# Side-chain swaps in a minibinder for a bacterial carrier domain-containing protein

The target is a carrier domain-containing protein from bacteria.

Target sequence: MASRTTACSTTCWRRSTYRMTDVRELETRIARLFAERLEVEVPSPDLDLFEAGVVDSLMFVKLLATLEEQFGFRLAFEELEIDDFRTVRHMARFVAAKRRSAEPGRVSASG

Starting binder sequence: PGGPVSMANLAKVFEFFTRVVDELIAGIPPPPYEPDDEGLIDRFIDEQASEVLRRPDIPLSRDQAKRMLRFIIKLIKILDRRKYLRLMKWLRSQ

The two are predicted to dock like this:
């Protein structure tokens, strides 16, 4: 088994350094939304909600509206990728990425 | 301004559209297979966009309404396959 050296000196790891507790907290909050709003227990953040038949299309649309409201971001219709919402983990990573993009506020300074 | 589509408006259009679809397909058992027909879907979208535009509580342009309905039909096809097949059967019988 050959292991690749991680001596890549790029700053790409900065983009991938989501705070693990932040994503895990989002997973918990999103699973709670499923339990409270949709009355569905999601036993794993990796459960494929579409294949499991847990979410129908009406629930999905209401979930998108709920995510927008609860986490204070705006979804652009053209940017919706249905696969980003296939699992609770995908949703948590999507929300985390949206919150990172919103934090710089102004674009007048490279943050 | 009247640019981006809000998810709250999508939910309202979906709720309206789903009610219409449920009434149209009420007596139709889900067929095992039904071929897609882009022409029937396009005509249905055009007709339903007109109905959406008549609603005063959902401010959309015609292009926005058509794009939204196409997205909704895609969701139904992926997440409610049996409902999608019943709708296609109904559309073909018209």

All structures and binding effects described here, however plausible, are computed predictions rather than measurements.

## L10A

The starting binder is the first reference. Its L10, in helix 1, has no steady contact with the target. How does the L10A mutant bind compared with the reference?

It is predicted to bind about as the reference does. A10 rests against target F77, but the swap brings no advantage and is not kept. The longer leucine side chain seems to contribute little in this setting.

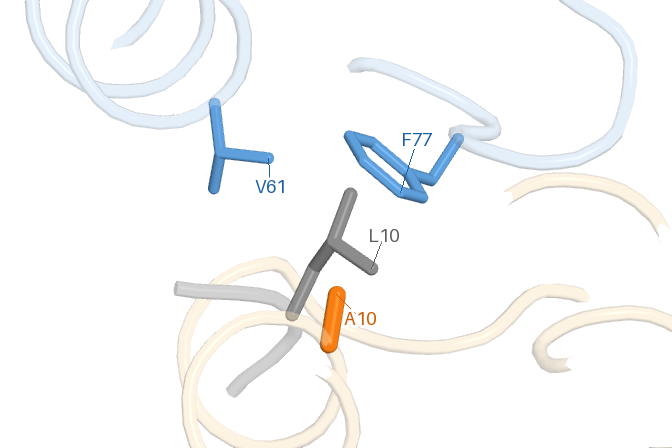
L10A is shown with the old side chain in gray, the new one in orange, and target V61 and F77 in blue. Each close-up shows one of several predicted models, with close polar atoms joined by dashes; a bond that most other predictions lack is treated as absent in the text.

## A11V

Binder A11, also in helix 1, only grazes target V61. Would A11V disrupt binding?

No, it greatly enhances predicted binding, and this mutant becomes the reference. V11 packs against target V61 and K62. Binder L10 now reaches target F77, and binder E15 meets target L58 and forms a salt bridge with K62, although binder F71 leaves target L80. Valine's two extra methyl groups probably fill a gap and help seat the helix.

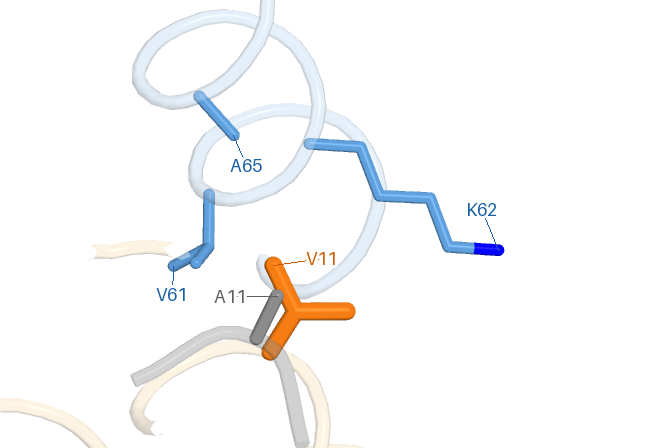
A11V is shown beside target V61, K62 and A65.

## M7Y

Binder M7, in helix 1, lies against target L64, A65, E68 and L75. Does the M7Y mutant bind less well than the reference?

Yes, less well in the prediction, so methionine stays. Y7 trades target L75 for F77, while binder L10 loses target F77 and binder L75 loses target I82. The rigid ring may fit this spot less easily than a flexible chain, disturbing the packing around it.

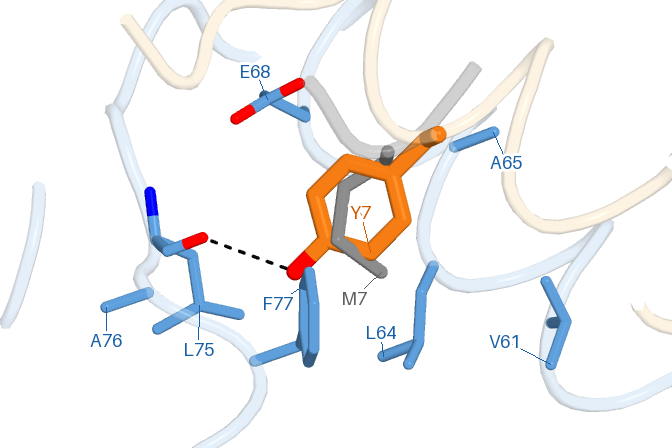
M7Y is shown among target L64, A65, E68, L75 and F77.

## F14A/M68A

Binder F14, in helix 1, covers target S57, L58 and V61, and binder M68, in helix 3, touches target F77. Does F14A/M68A leave binding better or worse than in the reference?

Better, as modelled, and both swaps join A11V in the new reference. A14 keeps only target V61, and A68 scarcely reaches target F77. Binder L75 exchanges target I82 for S57, which binder L79 releases. Removing bulk may let the helices settle more comfortably, but neither swap can be credited alone.

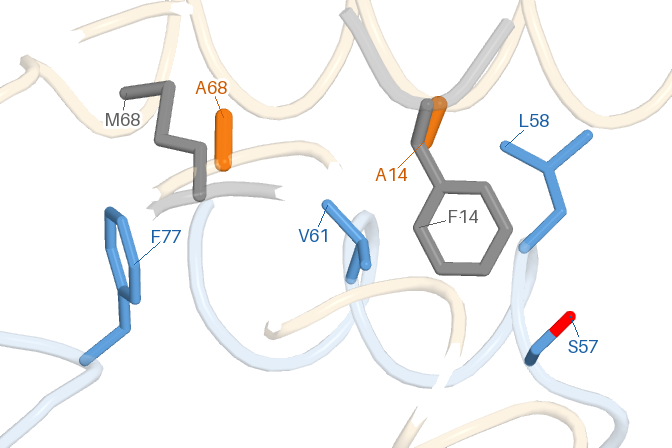
F14A/M68A is shown with target S57, L58, V61 and F77.

## D46E/I76F

Binder D46, in helix 2, makes no lasting target contact, and binder I76, in helix 3, just brushes target S57. How does the D46E/I76F mutant compare with the reference?

Its predicted binding is about the same, and neither swap is kept. E46 stays out of the interface. F76 leans on target S57, and both it and binder L75 gain backbone hydrogen bonds to that serine. Such bonds may merely replace ones made with water.

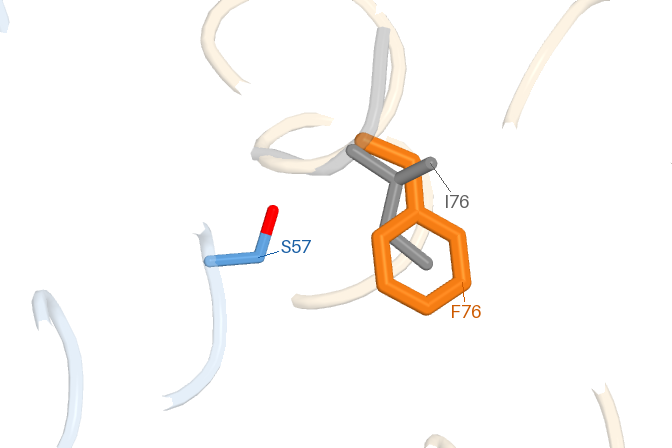
I76F is shown next to target S57.

## L75T

The binder's L75, in helix 3, sits against target S57 and F60. Would L75T disrupt binding?

No, computed binding looks undisturbed, and the reference stands. T75 still touches target F60 and hydrogen-bonds to S57, while binder D80 loses a hydrogen bond to that serine. Binder K74 picks up target I82. These gains and losses plausibly cancel.

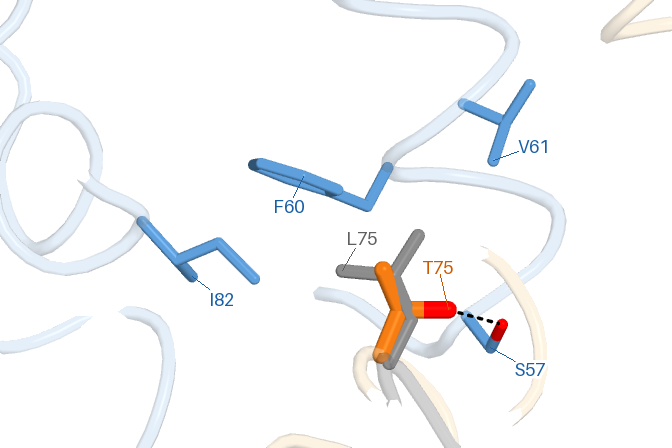
Binder swap L75T is shown with target S57, F60, V61 and I82.

## D46E

This mutant changes only binder D46, the helix 2 residue with no steady partner on the target. Does D46E bind less well than the reference?

No, it is expected to bind about as well, and it is not carried forward. E46 finds no partner either. Lengthening a side chain away from the interface while preserving its charge presumably changes little for the target.

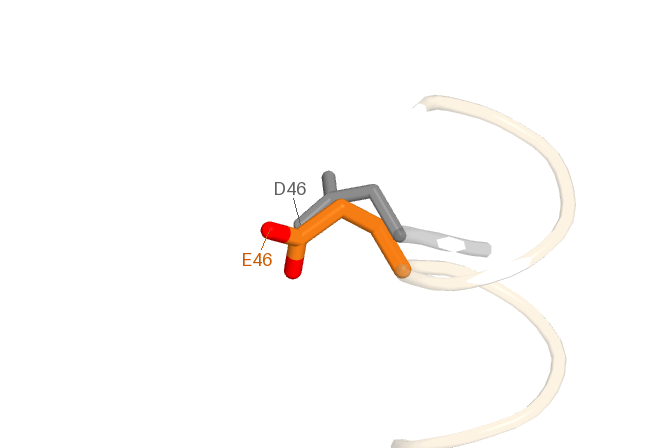
D46E is shown with no target residue near enough to draw.

## F71Y/I76F

In binder helix 3, F71 nestles against target L64, F77 and I82, while binder I76 skims target S57. Does F71Y/I76F leave binding better or worse?

Neither; predicted binding is about equal, so the reference is unchanged. Y71 retains only target F77. Binder F76 and L79 pack against target S57, and binder L75 and F76 form backbone hydrogen bonds to it. These gains could offset the lost packing, or both changes could simply matter little.

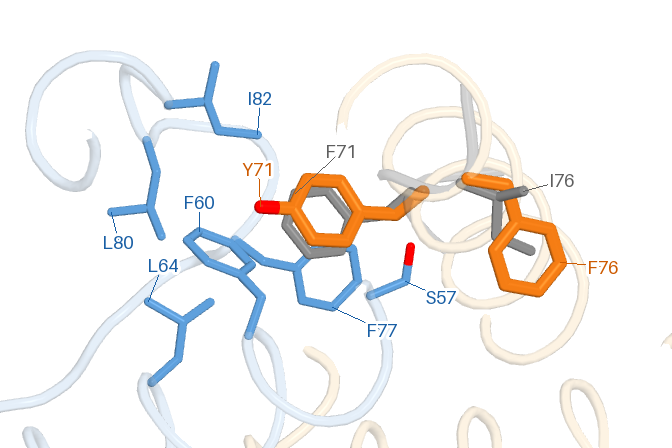
F71Y/I76F is shown with target S57, F60, L64, F77, L80 and I82.

## R67N/L79K

In helix 3, binder R67 forms a salt bridge with target E78, and binder L79 rests on target F50, D56 and F60. How does the R67N/L79K mutant bind compared with the reference?

It is predicted to bind more weakly and is set aside. N67 hardly reaches target F77 and E78. K79 keeps leucine's partners and adds target V55, hydrogen-bonding to its backbone. Binder F71 loses target L64, and binder I78 loses target I82. Placing a charge beside two phenylalanines may be costly, though the two swaps' effects are not separated here.

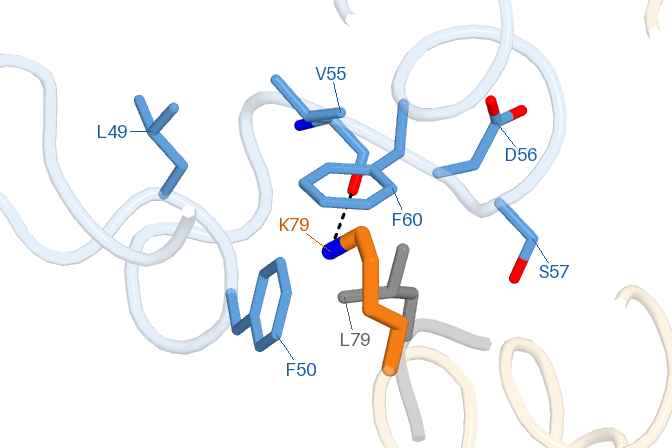
L79K is shown with target F50, V55, D56 and F60.

## R67Y

Here binder R67, the salt-bridge partner of target E78, changes alone. Would R67Y disrupt binding?

Yes, modelled binding is weakened, and arginine stays. Y67 packs against target F77 and E78 and hydrogen-bonds to both the side chain and backbone of E78. The added contacts do not explain the decline. The salt bridge is gone, but the cause could instead be an awkward fit for the stiff ring.

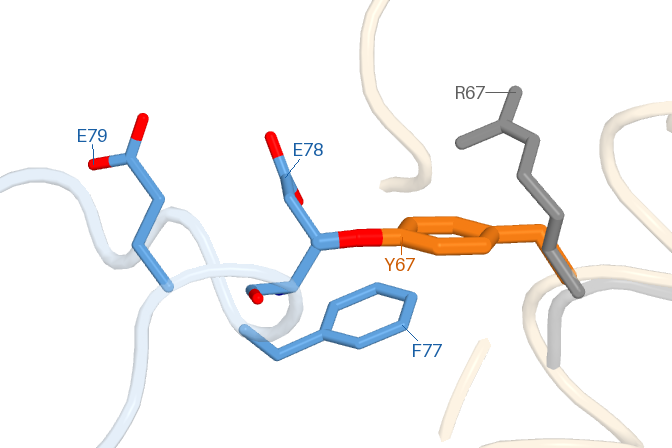
R67Y is shown beside target F77, E78 and E79.

## A14F/F71W

Binder A14 touches only target V61, while binder F71 contacts target L64, F77 and I82. Does the A14F/F71W mutant bind less well than the reference?

Yes, it is predicted to bind less well, and both swaps are dropped. F14 regains target S57 and L58. W71 exchanges target L64 for V61 and hydrogen-bonds to the backbone of F77. Two large rings now meet target V61 and may crowd the interface. That fits the earlier gain from F14A/M68A, although neither mutant isolates position 14.

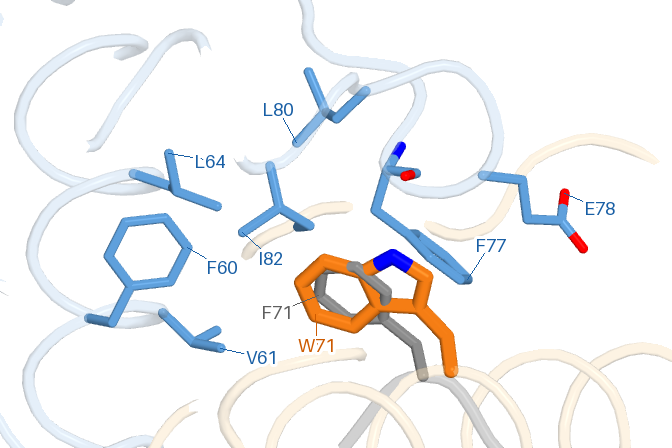
F71W is shown with target V61, L64, F77 and I82.

## M7I/R67Y

In the current reference, binder M7 contacts target A65, E68 and L75, and binder R67 pairs with target E78. Does M7I/R67Y leave binding better or worse?

Worse, by prediction, so the reference holds. I7 keeps methionine's partners and adds target L64, while Y67 lies against target F77 and E78 without a salt bridge. Because R67Y is unfavorable by itself, it is the likelier cause, and isoleucine does not rescue it.

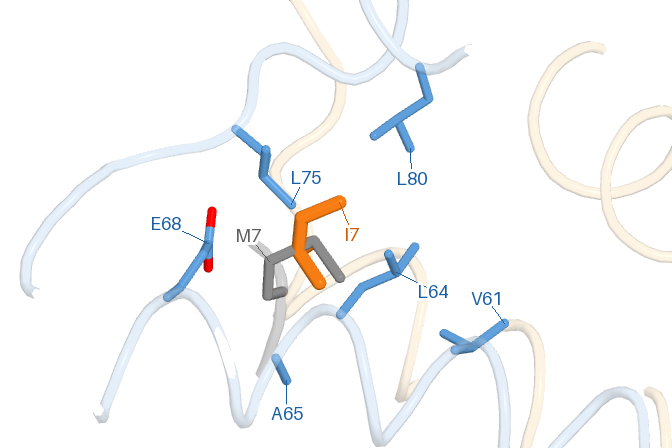
M7I is shown among target L64, A65, E68 and L75.

## M7K/R67N

The same binder residues change again: M7, beside target A65, E68 and L75, and R67, opposite target E78. How does the M7K/R67N mutant compare with the reference?

It is computed to bind much as the reference does and is not adopted. K7 keeps the old contacts and adds target L64, a salt bridge with E68 and a hydrogen bond to the backbone of target L75. N67 makes only glancing contact, and binder E15 loses its salt bridge with target K62. Flexible lysine may mimic methionine and offset the losses, or asparagine may cost little to begin with.

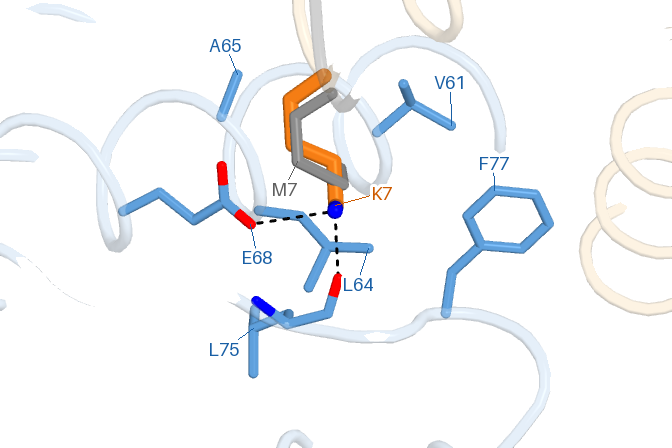
M7K is shown among target L64, A65, E68 and L75.

## A68I

Binder A68, in helix 3, is only just within reach of target F77. Would A68I disrupt binding?

No, predicted binding looks unchanged, and alanine stays. I68 packs against target F77, and binder V5, in a loop, gains backbone hydrogen bonds with target F77 and E78. Meanwhile binder R67 loses its salt bridge with target E78, and binder F71 loses target L64. The extra bulk appears to redistribute contacts for no net benefit.

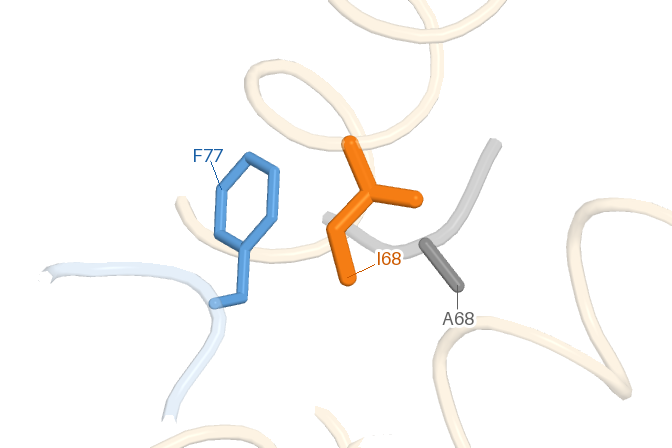
A68I is shown next to target F77.

## L10V/E15L

In helix 1, binder L10 touches target V61 and F77. Binder E15 lies against target L58 and K62, forming a salt bridge with the lysine. Does the L10V/E15L mutant bind less well than the reference?

No, about as well in the model, and the reference remains. V10 keeps both partners, whereas L15 keeps only target L58. Binder M7 gains contacts with target V61 and E68, while binder F71 and I78 let go of target I82. The salt bridge seems dispensable, at least in this combination.

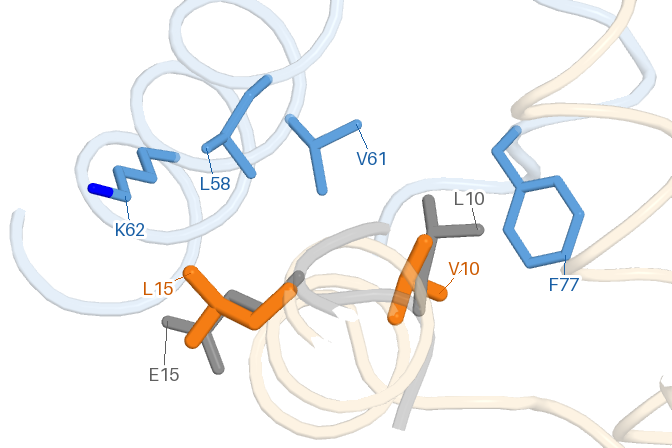
L10V/E15L is shown with target L58, V61, K62 and F77.

## V11M/L79A

Binder V11 fits against target V61 and K62, and binder L79 against target F50, D56 and F60. Does V11M/L79A leave binding better or worse?

Worse, according to the prediction, and neither swap is kept. M11 adds target L58, while binder E15 loses both that contact and its salt bridge with target K62. A79 no longer reaches target F60. Methionine may displace its neighbor and alanine may leave a hydrophobic gap; either or both could be responsible.

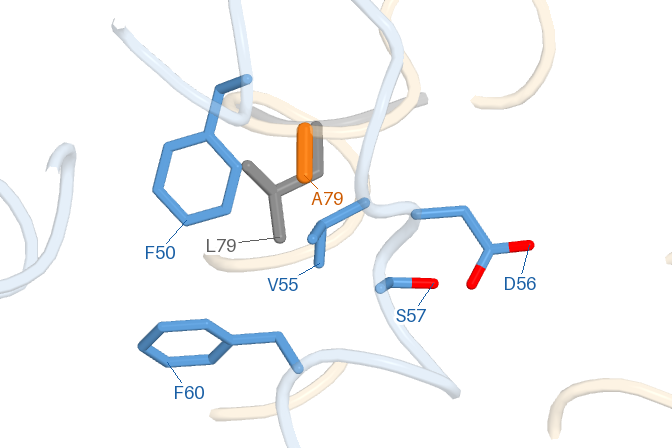
L79A is shown with target F50, V55, D56, S57 and F60.

## F71Y

This mutant adds only a hydroxyl to binder F71, whose ring contacts target L64, F77 and I82. How does F71Y bind compared with the reference?

It is expected to bind about equally, so phenylalanine stays. Y71 again holds only target F77. Since I76F is absent this time, tyrosine apparently needs no compensation from it, and the ring's other two contacts may be minor.

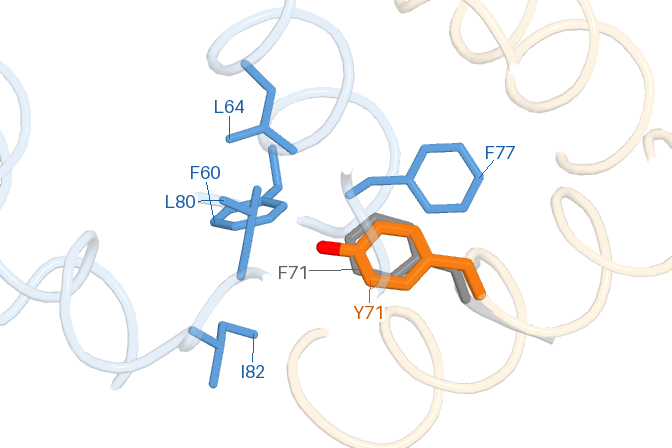
F71Y is shown with target F60, L64, F77, L80 and I82.

## I76H

Binder I76, in helix 3, has only a faint contact with target S57. Would I76H disrupt binding?

No, modelled binding looks undisturbed, and the reference is retained. H76 packs against target S57 and hydrogen-bonds to it through both side chain and backbone. Binder L75 and L79 also gain contacts with that serine. As with the mutants carrying I76F, extra bonds here bring no evident benefit, perhaps because water serves equally well.

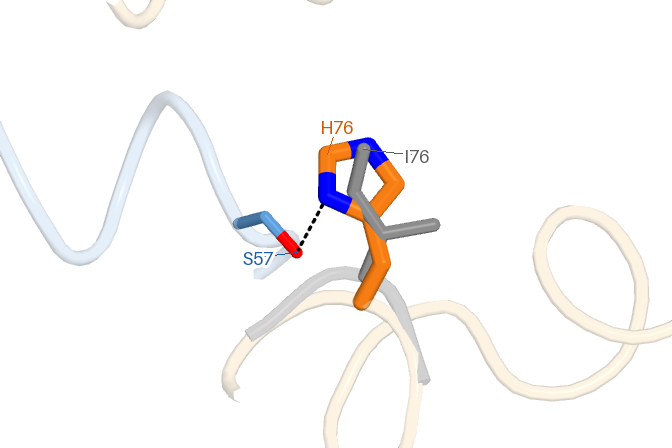
I76H is shown next to target S57.

## A11V/F14A/M68A and what the target wants

The best design overall carries A11V/F14A/M68A. It is predicted to bind far better than the start, and its interface is modelled with confidence.

Final binder sequence: PGGPVSMANLVKVAEFFTRVVDELIAGIPPPPYEPDDEGLIDRFIDEQASEVLRRPDIPLSRDQAKRALRFIIKLIKILDRRKYLRLMKWLRSQ

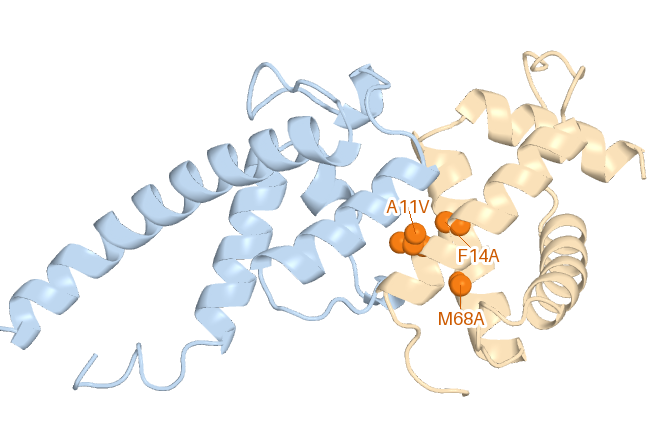
The final complex is shown with the target in pale blue, the binder in pale orange, and the A11V/F14A/M68A side chains as orange spheres.

The predictions favor a largely hydrophobic face of well-sized side chains on binder helices 1 and 3. In helix 1, the clearest preference is for valine over alanine at position 11, against target V61 and K62. Position 7 suits a flexible chain such as methionine, with binder L10 and E15 in supporting roles. Alanines at 14 and 68 are favored as a pair, though 68 also accepts isoleucine.

In helix 3, the predictions support phenylalanine or tyrosine at 71 against target F77, leucine at 79 against target F50 and F60, and arginine over tyrosine at 67, though its salt bridge does not appear essential. Binder V5, L75, I78 and D80 complete the interface, and position 75 tolerates threonine.

They argue against tyrosine at binder position 7 or 67. On the evidence of paired swaps only, they also disfavor enlarging 14 and 71 together, and placing lysine or alanine at 79. Extra hydrogen bonds to target S57 bring no predicted gain, so fit appears to matter more than added contacts.